Reshaping a nanobody against phosphoglucosamine mutase

The starting design is a 112-residue nanobody modelled against phosphoglucosamine mutase from Thermosulfurimonas dismutans, in a sequence that may cover just one domain. Nothing here is measured in a lab: the structures and binding effects are all computed predictions.

Target: MSVPQVLKNVKVKVKKPLDEIEGLSEKVRSIKEMLGDKGRILVRPSGTEPKYRVMVEGEDRGFIEELAEEVADFIKQRLC

Starting nanobody: EVQLVESGGGLVQAGGSLRLSCVASGITQPLKFMAWYRQPPGNERDWVATILSGFSRGADSVKGRFTVSRDNAKNTLYLQMNSLEPEDTATYYCWDLNRQIWGQGTLVTVSS

In silico complex, binder last:
């Protein structure tokens, strides 16, 4: 049985390399620590559109939904 | 200006307990995603525990011994530390995950 997954698409005005979004790497690292080896998080730019994809995997759907929404909001706050 | 101020640190014998507080001032929205980190002398800052809207998680090294909680009426984050060990000696910091701000820290020293 597959592990629950949440996917958020985040529309932005200005697309930046991930390492130029201040604070994002620290936020992702904190979330990785929370997920441990039972889940994962991936953030990457979408193809040609000014969007980012945020994916969070884990055993508790409510928990990973909160994490994904927090990251999505963080990106919007920086890039919109 | 938003500020986080930790308190409750001190000297305690191994096996003892302490409760740390982190009071937020200058906020217009409730605390949401908050974390505790600690920095042992001469080492890097390590994650201790995080609290979200309805969930919390702690690092394996403190699991079962430390409990994070929040009182939104007082804009305060707590860390209840039980069964303290000398390796828990560190300066403890609260971290606002959403606003990306740190407190100044409170020192906890655990003696054997």
């Amino acid at each position: 049985m597959s592990v629950p997954q949440v996917l958020k698409n985040v529309k932005v005005k200005v697309k930046k390399p991930l390492d130029e979004i201040e604070g994002l790497s620290e936020k992702v690292r904190s979330i990785k620590e929370m997920l441990g080896d039972k889940g994962r998080i991936l953030v990457r730019p979408s193809g040609t559109e000014p969007k980012y994809r945020v994916m969070v995997e884990g055993e508790d759907r409510g928990f990973i939904e909160e994490l994904a929404e927090e990251v999505a909001d963080f990106i919007k706050q920086r890039l919109c | 200006e938003v500020q986080l101020v930790e308190s409750g640190g001190g000297l305690v014998q191994a096996g003892g307990s302490l409760r740390l507080s982190c009071v937020a001032s200058g906020i217009t929205q409730p605390l949401k995603f908050m974390a505790w980190y600690r920095q042992p002398p001469g080492n890097e800052r390590d994650w201790v525990a995080t609290i979200l809207s309805g969930f919390s998680r702690g690092a394996d090294s403190v699991k079962g011994r430390f409990t994070v909680s929040r009182d939104n009426a007082k804009n305060t984050l707590y860390l209840q530390m039980n069964s303290l060990e000398p390796e828990d000696t560190a300066t403890y910091y609260c971290w606002d995950l959403n606003r990306q701000i740190w407190g100044q820290g409170t020192l906890v020293t655990v003696s054997s």

Residues are numbered sequentially along each chain, without an antibody numbering scheme. The nanobody lies across the target's helices, mostly through its CDR2 loop. Its Leu52, Phe55 and Arg57 gather around target Phe63, and the backbone of its Ser53 hydrogen-bonds to target Glu66. Binder Trp47, in the framework, and Thr50 rest on target Met34. In CDR1, Phe33 leans on target Glu70, while in CDR3 the Leu97 backbone hydrogen-bonds to target Lys27.

Every swap is in the binder, and each trial is built on, and compared with, the best design so far.

Trial 1. Problem: Phe55 lies against target Gly62, Phe63 and Glu66. Should Phe55His go into the affinity-maturation round? Solution: Yes; it seems to boost predicted binding greatly, and it is carried forward. His55 still touches target Gly62 and Phe63, and now hydrogen-bonds to Glu66 through both backbone and side chain. Histidine probably suits this spot because it keeps a flat ring while offering the acid a polar partner.

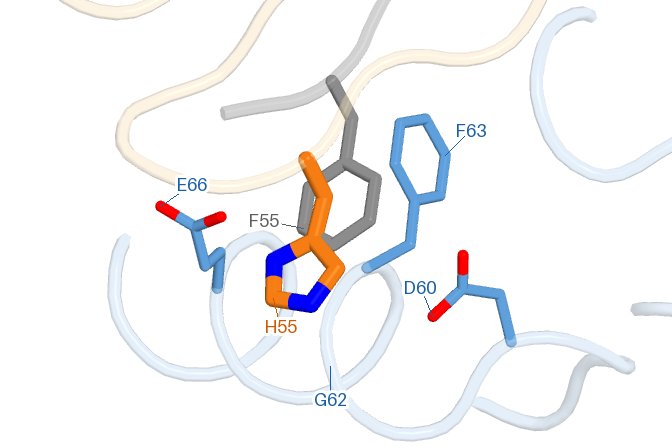
Phe55His near target Gly62, Phe63 and Glu66, with the old side chain gray, the new one orange and target residues blue. Throughout, dashed lines are the polar contacts of just the one model drawn; a bond that most other predictions lack is treated as absent in the text.

Trial 2. Problem: Gln100 in CDR3 hydrogen-bonds to the backbone of target Gly23 and touches Lys27. After Gln100Ile, does the binder bind the target more or less avidly? Solution: More avidly, the prediction suggests, so the swap stays. Ile100 nestles against target Glu26, Lys27 and Phe74, and binder Arg45 gains a salt bridge to target Glu33. The aromatic ring and the carbon stems of the charged residues likely form a greasy patch that rewards a nonpolar side chain.

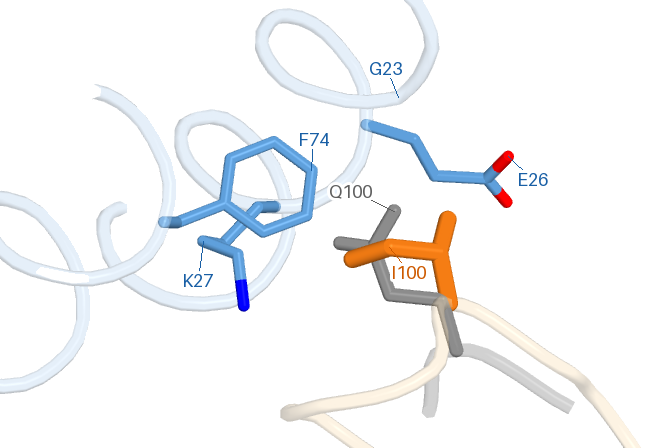
Gln100Ile with target Gly23, Glu26, Lys27 and Phe74.

Trial 3. Problem: Ser53 hydrogen-bonds to target Glu66 through its backbone and hydroxyl. Predict the consequence of Ser53Asp for target engagement. Solution: Probably much weaker engagement in the model, and Ser53 stays. Asp53 brings its negative charge close to target Glu66, and the pose shifts. Trading a hydrogen-bond donor for a repelling acid is the likely cause.

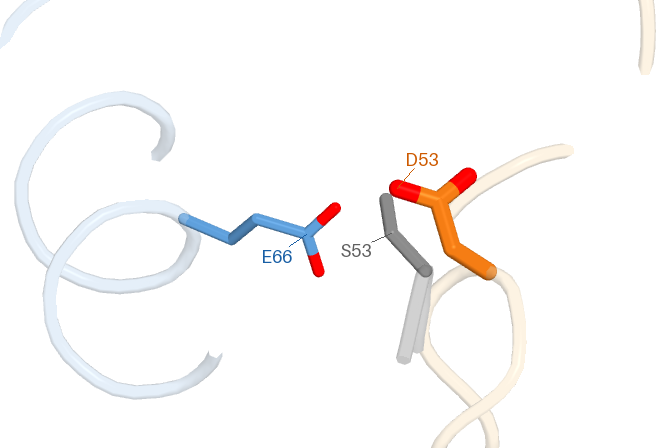
Ser53Asp beside target Glu66, with the old binder laid onto the new pose.

Trial 4. Problem: Leu97 touches target Ile31, and its backbone hydrogen-bonds to target Lys27. Give me a call on Leu97Phe: keep, cut, or indifferent? Solution: Indifferent; predicted binding is flat, and Leu97 remains. Phe97 preserves those contacts and also reaches target Met34. The site apparently has room for either hydrophobic side chain.

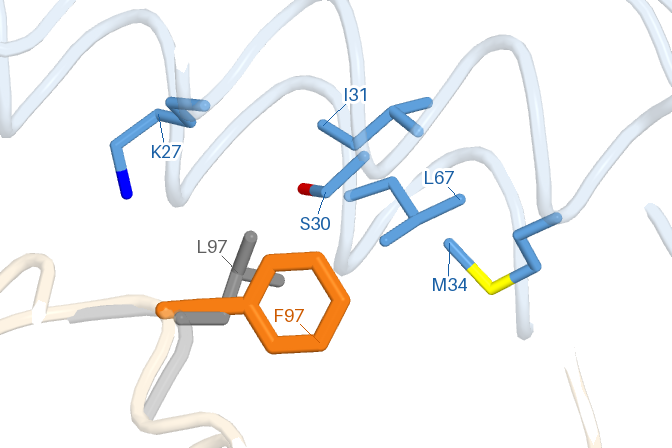
Leu97Phe among target Lys27, Ser30, Ile31, Met34 and Leu67.

Trial 5. Problem: Phe33 rests on target Glu66 and Glu70, Thr50 touches target Met34 and Phe63, and Ser53 hydrogen-bonds to target Glu66. If Phe33Gly/Thr50Glu/Ser53Gly went into the binder, would the complex be more or less stable? Solution: Far less stable, by prediction, and the set is dropped. The binder no longer settles into a reliable position, so there are no new contacts to read. Losing a ring, losing a hydroxyl and putting an acid beside nonpolar residues could each contribute.

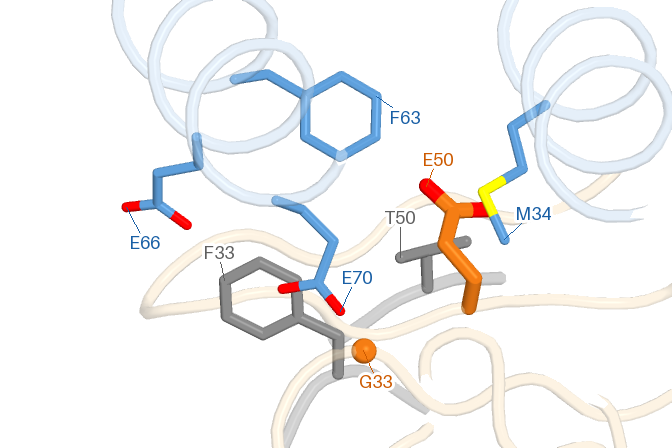
Thr50Glu and Phe33Gly with target Met34, Phe63, Glu66 and Glu70.

Trial 6. Problem: Ile100 sits against target Glu26, Lys27 and Phe74. Should Ile100Asp go into the affinity-maturation round? Solution: No; it seems to undermine predicted binding badly. Asp100 only grazes target Gly23 and Arg78. A short, charged side chain presumably cannot cover the patch that isoleucine fills.

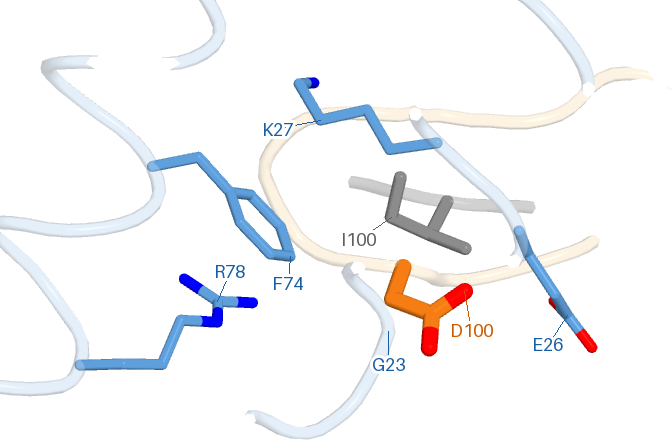
Ile100Asp with target Gly23, Glu26, Lys27, Phe74 and Arg78.

Trial 7. Problem: Arg57 forms salt bridges with target Glu59 and Asp60 and touches target Phe63. After Arg57Tyr, does the binder bind more or less avidly? Solution: Apparently neither; modelled binding looks unchanged, so Arg57 remains. Tyr57 lies along target Asp60, Gly62 and Phe63 and hydrogen-bonds to Glu66. These contacts may roughly repay the lost salt bridges.

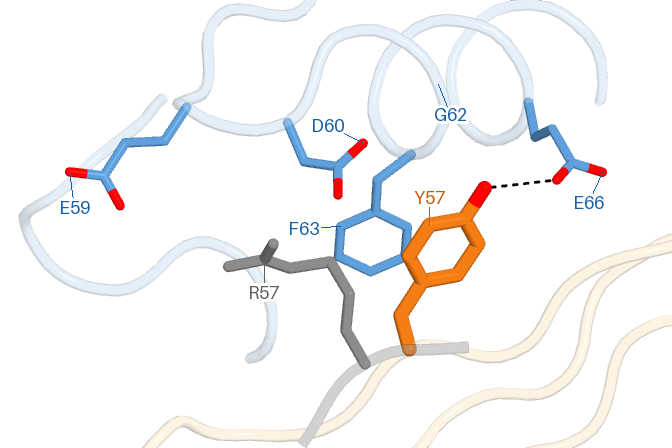
Arg57Tyr with target Glu59, Asp60, Gly62, Phe63 and Glu66.

Trial 8. Problem: Phe33 spans target Glu66 and Glu70. Predict the consequence of Phe33Val for target engagement. Solution: Probably much weaker engagement, as computed, and the swap is discarded. Val33 reaches only target Glu70, and binder Leu52 loses touch with target Leu67. Valine is nonpolar too, so the position likely needs the ring's size and shape.

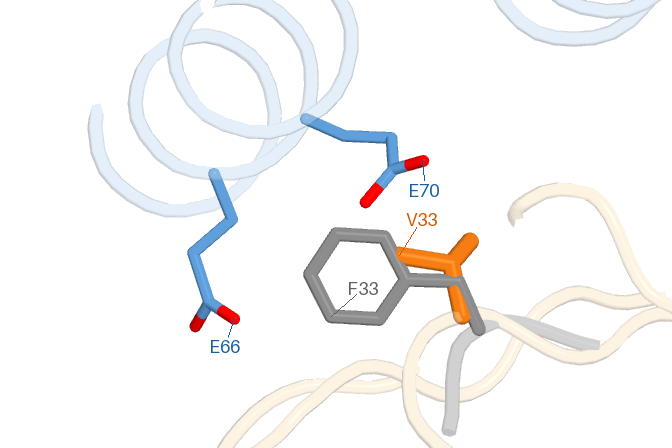
Phe33Val beside target Glu66 and Glu70.

Trial 9. Problem: Ile100 covers target Glu26, Lys27 and Phe74. What is the call on Ile100Leu: keep, cut, or indifferent? Solution: Indifferent; predicted binding is level, and Ile100 stays. Leu100 retains target Lys27 and Phe74 and touches Gly23 in place of Glu26. Nonpolar bulk seems to matter more here than where the side chain branches.

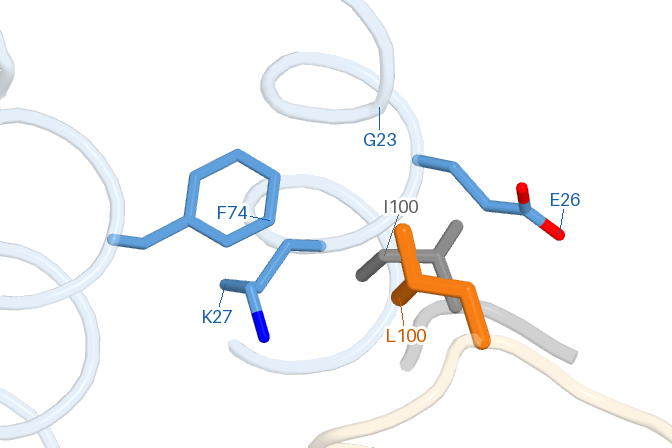
Ile100Leu with target Gly23, Glu26, Lys27 and Phe74.

Trial 10. Problem: The Phe33 ring lies over target Glu66 and Glu70. If Phe33Asp went into the binder, would the complex be more or less stable? Solution: Much less stable in the prediction, so Phe33 is retained. Asp33 sits near the like charge of target Glu70, and binder Ser53 loses its hydrogen bonding to target Glu66. Since neutral valine also fares badly, repulsion probably compounds the loss of the ring.

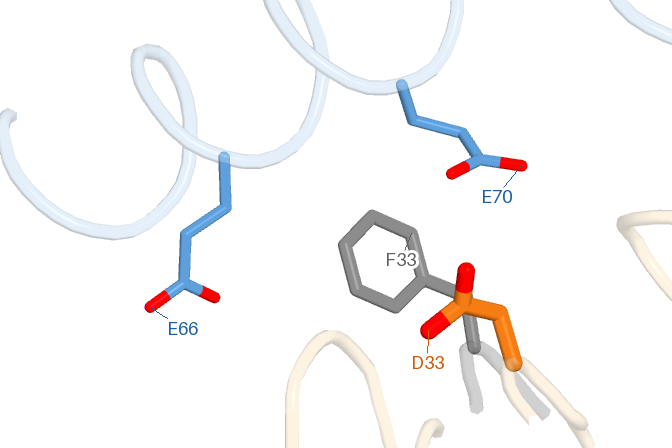
Phe33Asp beside target Glu66 and Glu70.

Trial 11. Problem: Ile100 is in contact with target Glu26, Lys27 and Phe74. Should Ile100Arg go into the affinity-maturation round? Solution: No; it seems to weaken predicted binding, though less than aspartate does. Arg100 makes a salt bridge with target Glu26, but comes near the positive charge of target Arg78 and gives up the packing against Phe74. The ion pair appears to be a poor exchange for nonpolar contact.

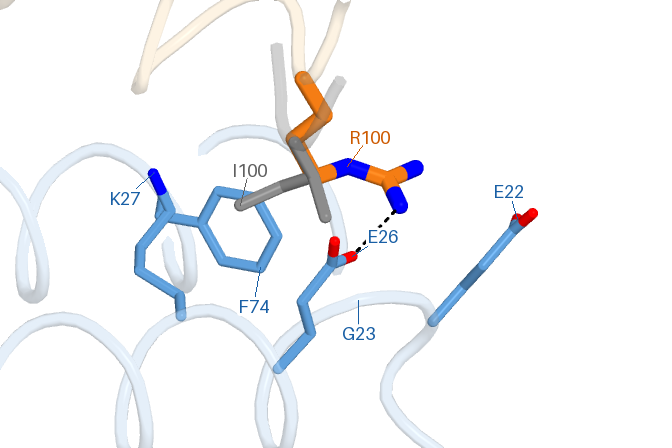
Ile100Arg with target Glu22, Gly23, Glu26, Lys27 and Phe74.

Trial 12. Problem: Leu52 touches target Phe63, Glu66 and Leu67, the Gly54 backbone hydrogen-bonds to target Glu66, and Asn98 hydrogen-bonds to target Glu70. After Leu52Met/Gly54Leu/Asn98Tyr, does the binder bind more or less avidly? Solution: Far less avidly, the model suggests, and the set is dropped. Met52 keeps the same partners, Leu54 adds packing against target Glu66, and Tyr98 leaves target Glu70 for Gln77 and Arg78. Binder Phe33 and Ser53 each lose a contact with target Glu66. Crowding there is plausible, but no single swap can be blamed.

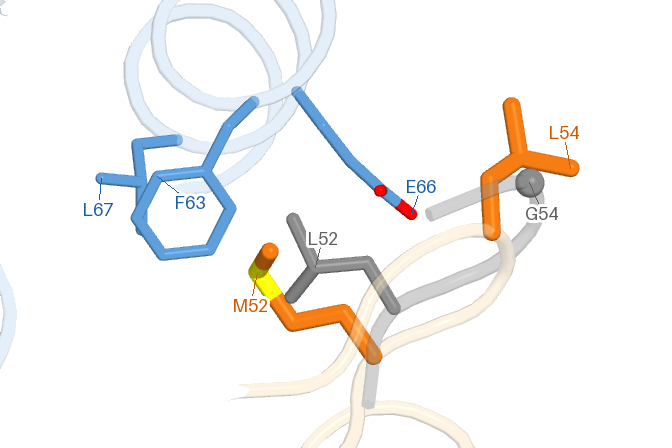
Leu52Met and Gly54Leu with target Phe63, Glu66 and Leu67.

Trial 13. Problem: Lys32 has no lasting contact with the target, Arg57 pairs with target Glu59 and Asp60 and touches Phe63, and Leu97 meets target Lys27 and Ile31. Predict the consequence of Lys32His/Arg57Tyr/Leu97Phe for target engagement. Solution: Probably stronger engagement, as modelled, and all three swaps are carried forward. His32 hydrogen-bonds to target Glu70, Tyr57 rests on target Phe63, and Phe97 adds target Ser30 to the old contacts. The latter two swaps are each neutral alone, which makes His32 a tempting explanation. It is never tested alone, however, and the gain may need the combination.

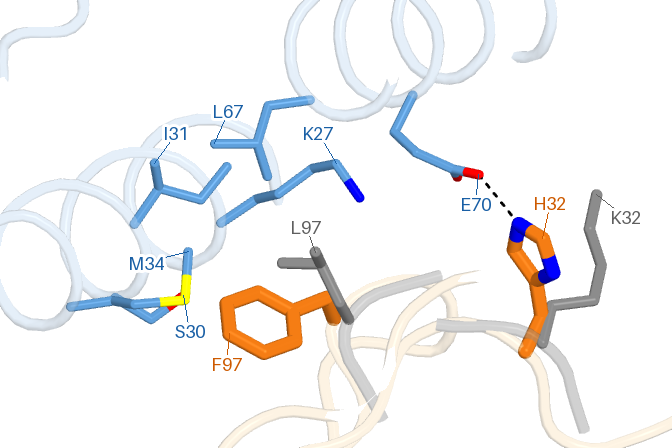
Leu97Phe and Lys32His with target Lys27, Ser30, Ile31, Met34 and Glu70.

Trial 14. Problem: Asn98 hydrogen-bonds to target Glu70. Give me a call on Asn98Arg: keep, cut, or indifferent? Solution: Indifferent; computed binding is flat, and Asn98 stays. Arg98 forms a salt bridge with the same glutamate. The cost of stripping water from the charges may offset their attraction.

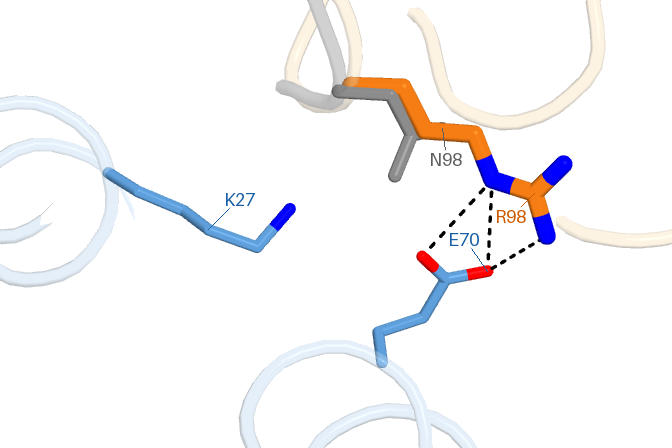
Asn98Arg with target Lys27 and Glu70.

Trial 15. Problem: Leu52 touches target Phe63, Glu66 and Glu70, and Tyr57 touches target Phe63. Trp95 lies against target Glu26 and Ser30, hydrogen-bonding to the serine. If Leu52Lys/Tyr57Arg/Trp95Phe went into the binder, would the complex be more or less stable? Solution: Less stable, by prediction, so none is kept. Lys52 retains only target Glu70, Arg57 regains a salt bridge to target Asp60, and Phe95 keeps the packing without the hydrogen bond. Binder His32 also lets go of target Glu70. These losses likely outweigh the added charge pairing, though each swap's share is unknown.

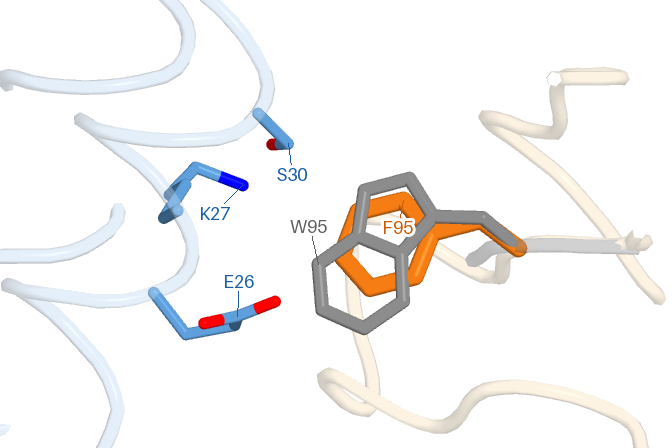
Trp95Phe with target Glu26, Lys27 and Ser30.

Trial 16. Problem: Gly58 in CDR2 makes no persistent contact with the target. Should Gly58Tyr go into the affinity-maturation round? Solution: Optional; predicted binding seems unaffected, and Gly58 remains. Tyr58 finds no steady partner either, probably because this position lies outside the interface.

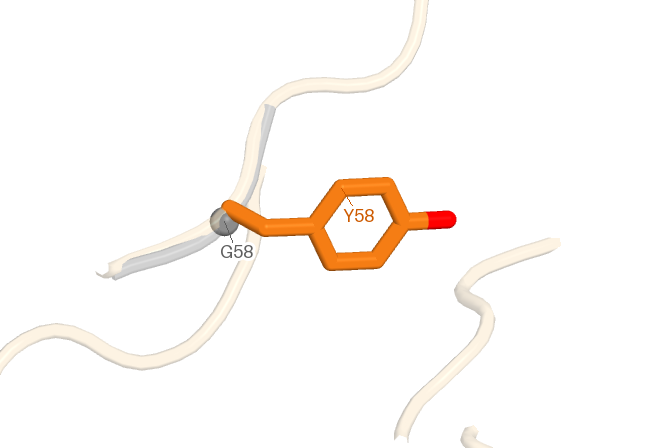
Gly58Tyr, with no target residue near enough to draw.

Trial 17. Problem: Thr50 rests on target Met34. After Thr50Arg, does the binder bind more or less avidly? Solution: Much less avidly, it seems from the model, and Thr50 stays. Arg50 touches target Met34 and Phe63, while binder Tyr57 loses its hold on that ring. A long, charged side chain likely crowds this nonpolar spot without finding an acid to pair with.

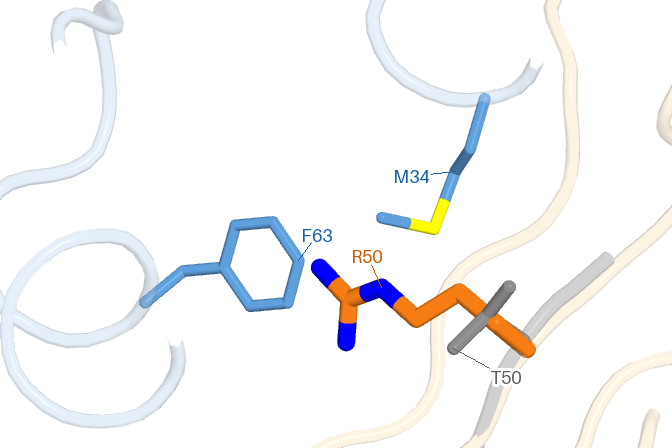
Thr50Arg against target Met34 and Phe63.

Trial 18. Problem: Ser56 and Gly58 have no steady partners on the target, and Asn98 hydrogen-bonds to target Glu70. Predict the consequence of Ser56Leu/Gly58Tyr/Asn98Arg for target engagement. Solution: Probably no change in modelled engagement, so the set is not adopted. Leu56 and Tyr58 find no lasting contact, and Arg98 again pairs with target Glu70. Extra bulk seems to add little when it does not meet the target.

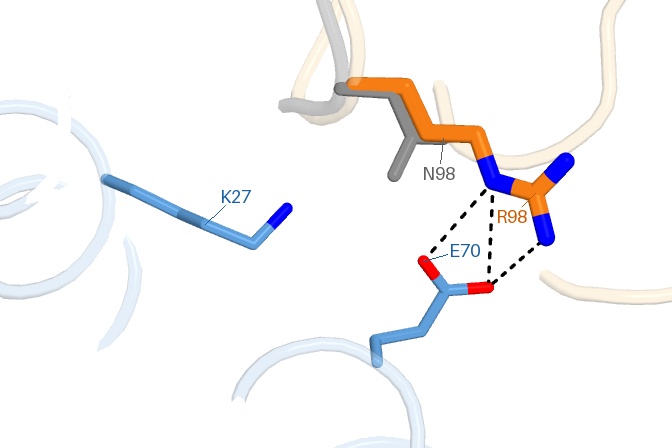
Asn98Arg, one of this trial's swaps, with target Lys27 and Glu70.

Trial 19. Problem: Gln29 and Pro30 in CDR1 make no regular contact with the target, while Asn98 hydrogen-bonds to target Glu70. What is the call on Gln29Asp/Pro30Ser/Asn98Arg: keep, cut, or indifferent? Solution: Indifferent; predicted binding is flat, and the best design so far stands. Binder Asp29 and Ser30 remain unengaged, and Arg98 forms its salt bridge with target Glu70. The result matches Asn98Arg alone, suggesting that the CDR1 swaps matter little.

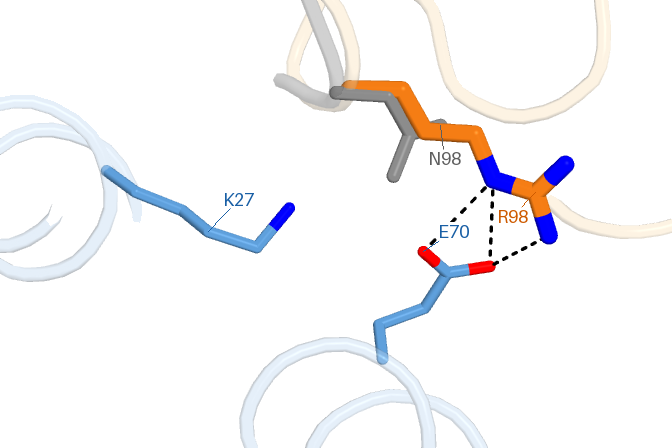
Asn98Arg, from this set of swaps, near target Lys27 and Glu70.

The best design overall comes from trial 13 and carries Lys32His/Phe55His/Arg57Tyr/Leu97Phe/Gln100Ile. It is predicted to bind far better than the start, with a confidently modelled interface.

Final nanobody: EVQLVESGGGLVQAGGSLRLSCVASGITQPLHFMAWYRQPPGNERDWVATILSGHSYGADSVKGRFTVSRDNAKNTLYLQMNSLEPEDTATYYCWDFNRIIWGQGTLVTVSS

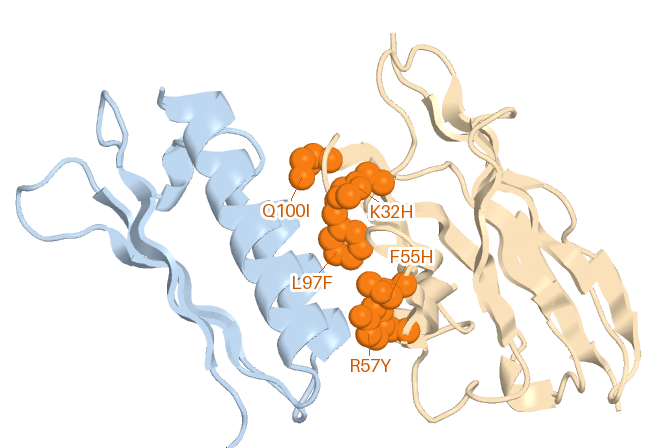
The whole final complex, with the target pale blue, the binder pale orange and side chains that differ from the start as orange spheres.

So what does this target want? The predictions favor nonpolar cover for its helices. Binder position 100 does best with isoleucine or leucine against target Lys27 and Phe74. Position 97 takes leucine or phenylalanine over target Ile31, and position 33 does best with its phenylalanine ring beside target Glu70. Binder Trp47 and a compact Thr50 cover target Met34, while Leu52 and either tyrosine or arginine at 57 meet target Phe63. Binder Trp95 and Tyr37 hydrogen-bond to target Ser30, though neither is changed alone.

Around target Glu66 and Glu70, the predictions favor hydrogen-bonding partners: serine at binder position 53, histidine at 55, asparagine or arginine at 98, and possibly histidine at 32. Histidine at 55 brings the largest predicted gain, although its contacts are not among the steady ones in the final model.

The predictions argue against acids at binder positions 33 and 53, a small side chain at 33, arginine at 50 and either charge at 100. They give no reliable reward for simply adding a salt bridge, and show no benefit from the swaps at 29, 30, 56 and 58, which make no steady contact with the target.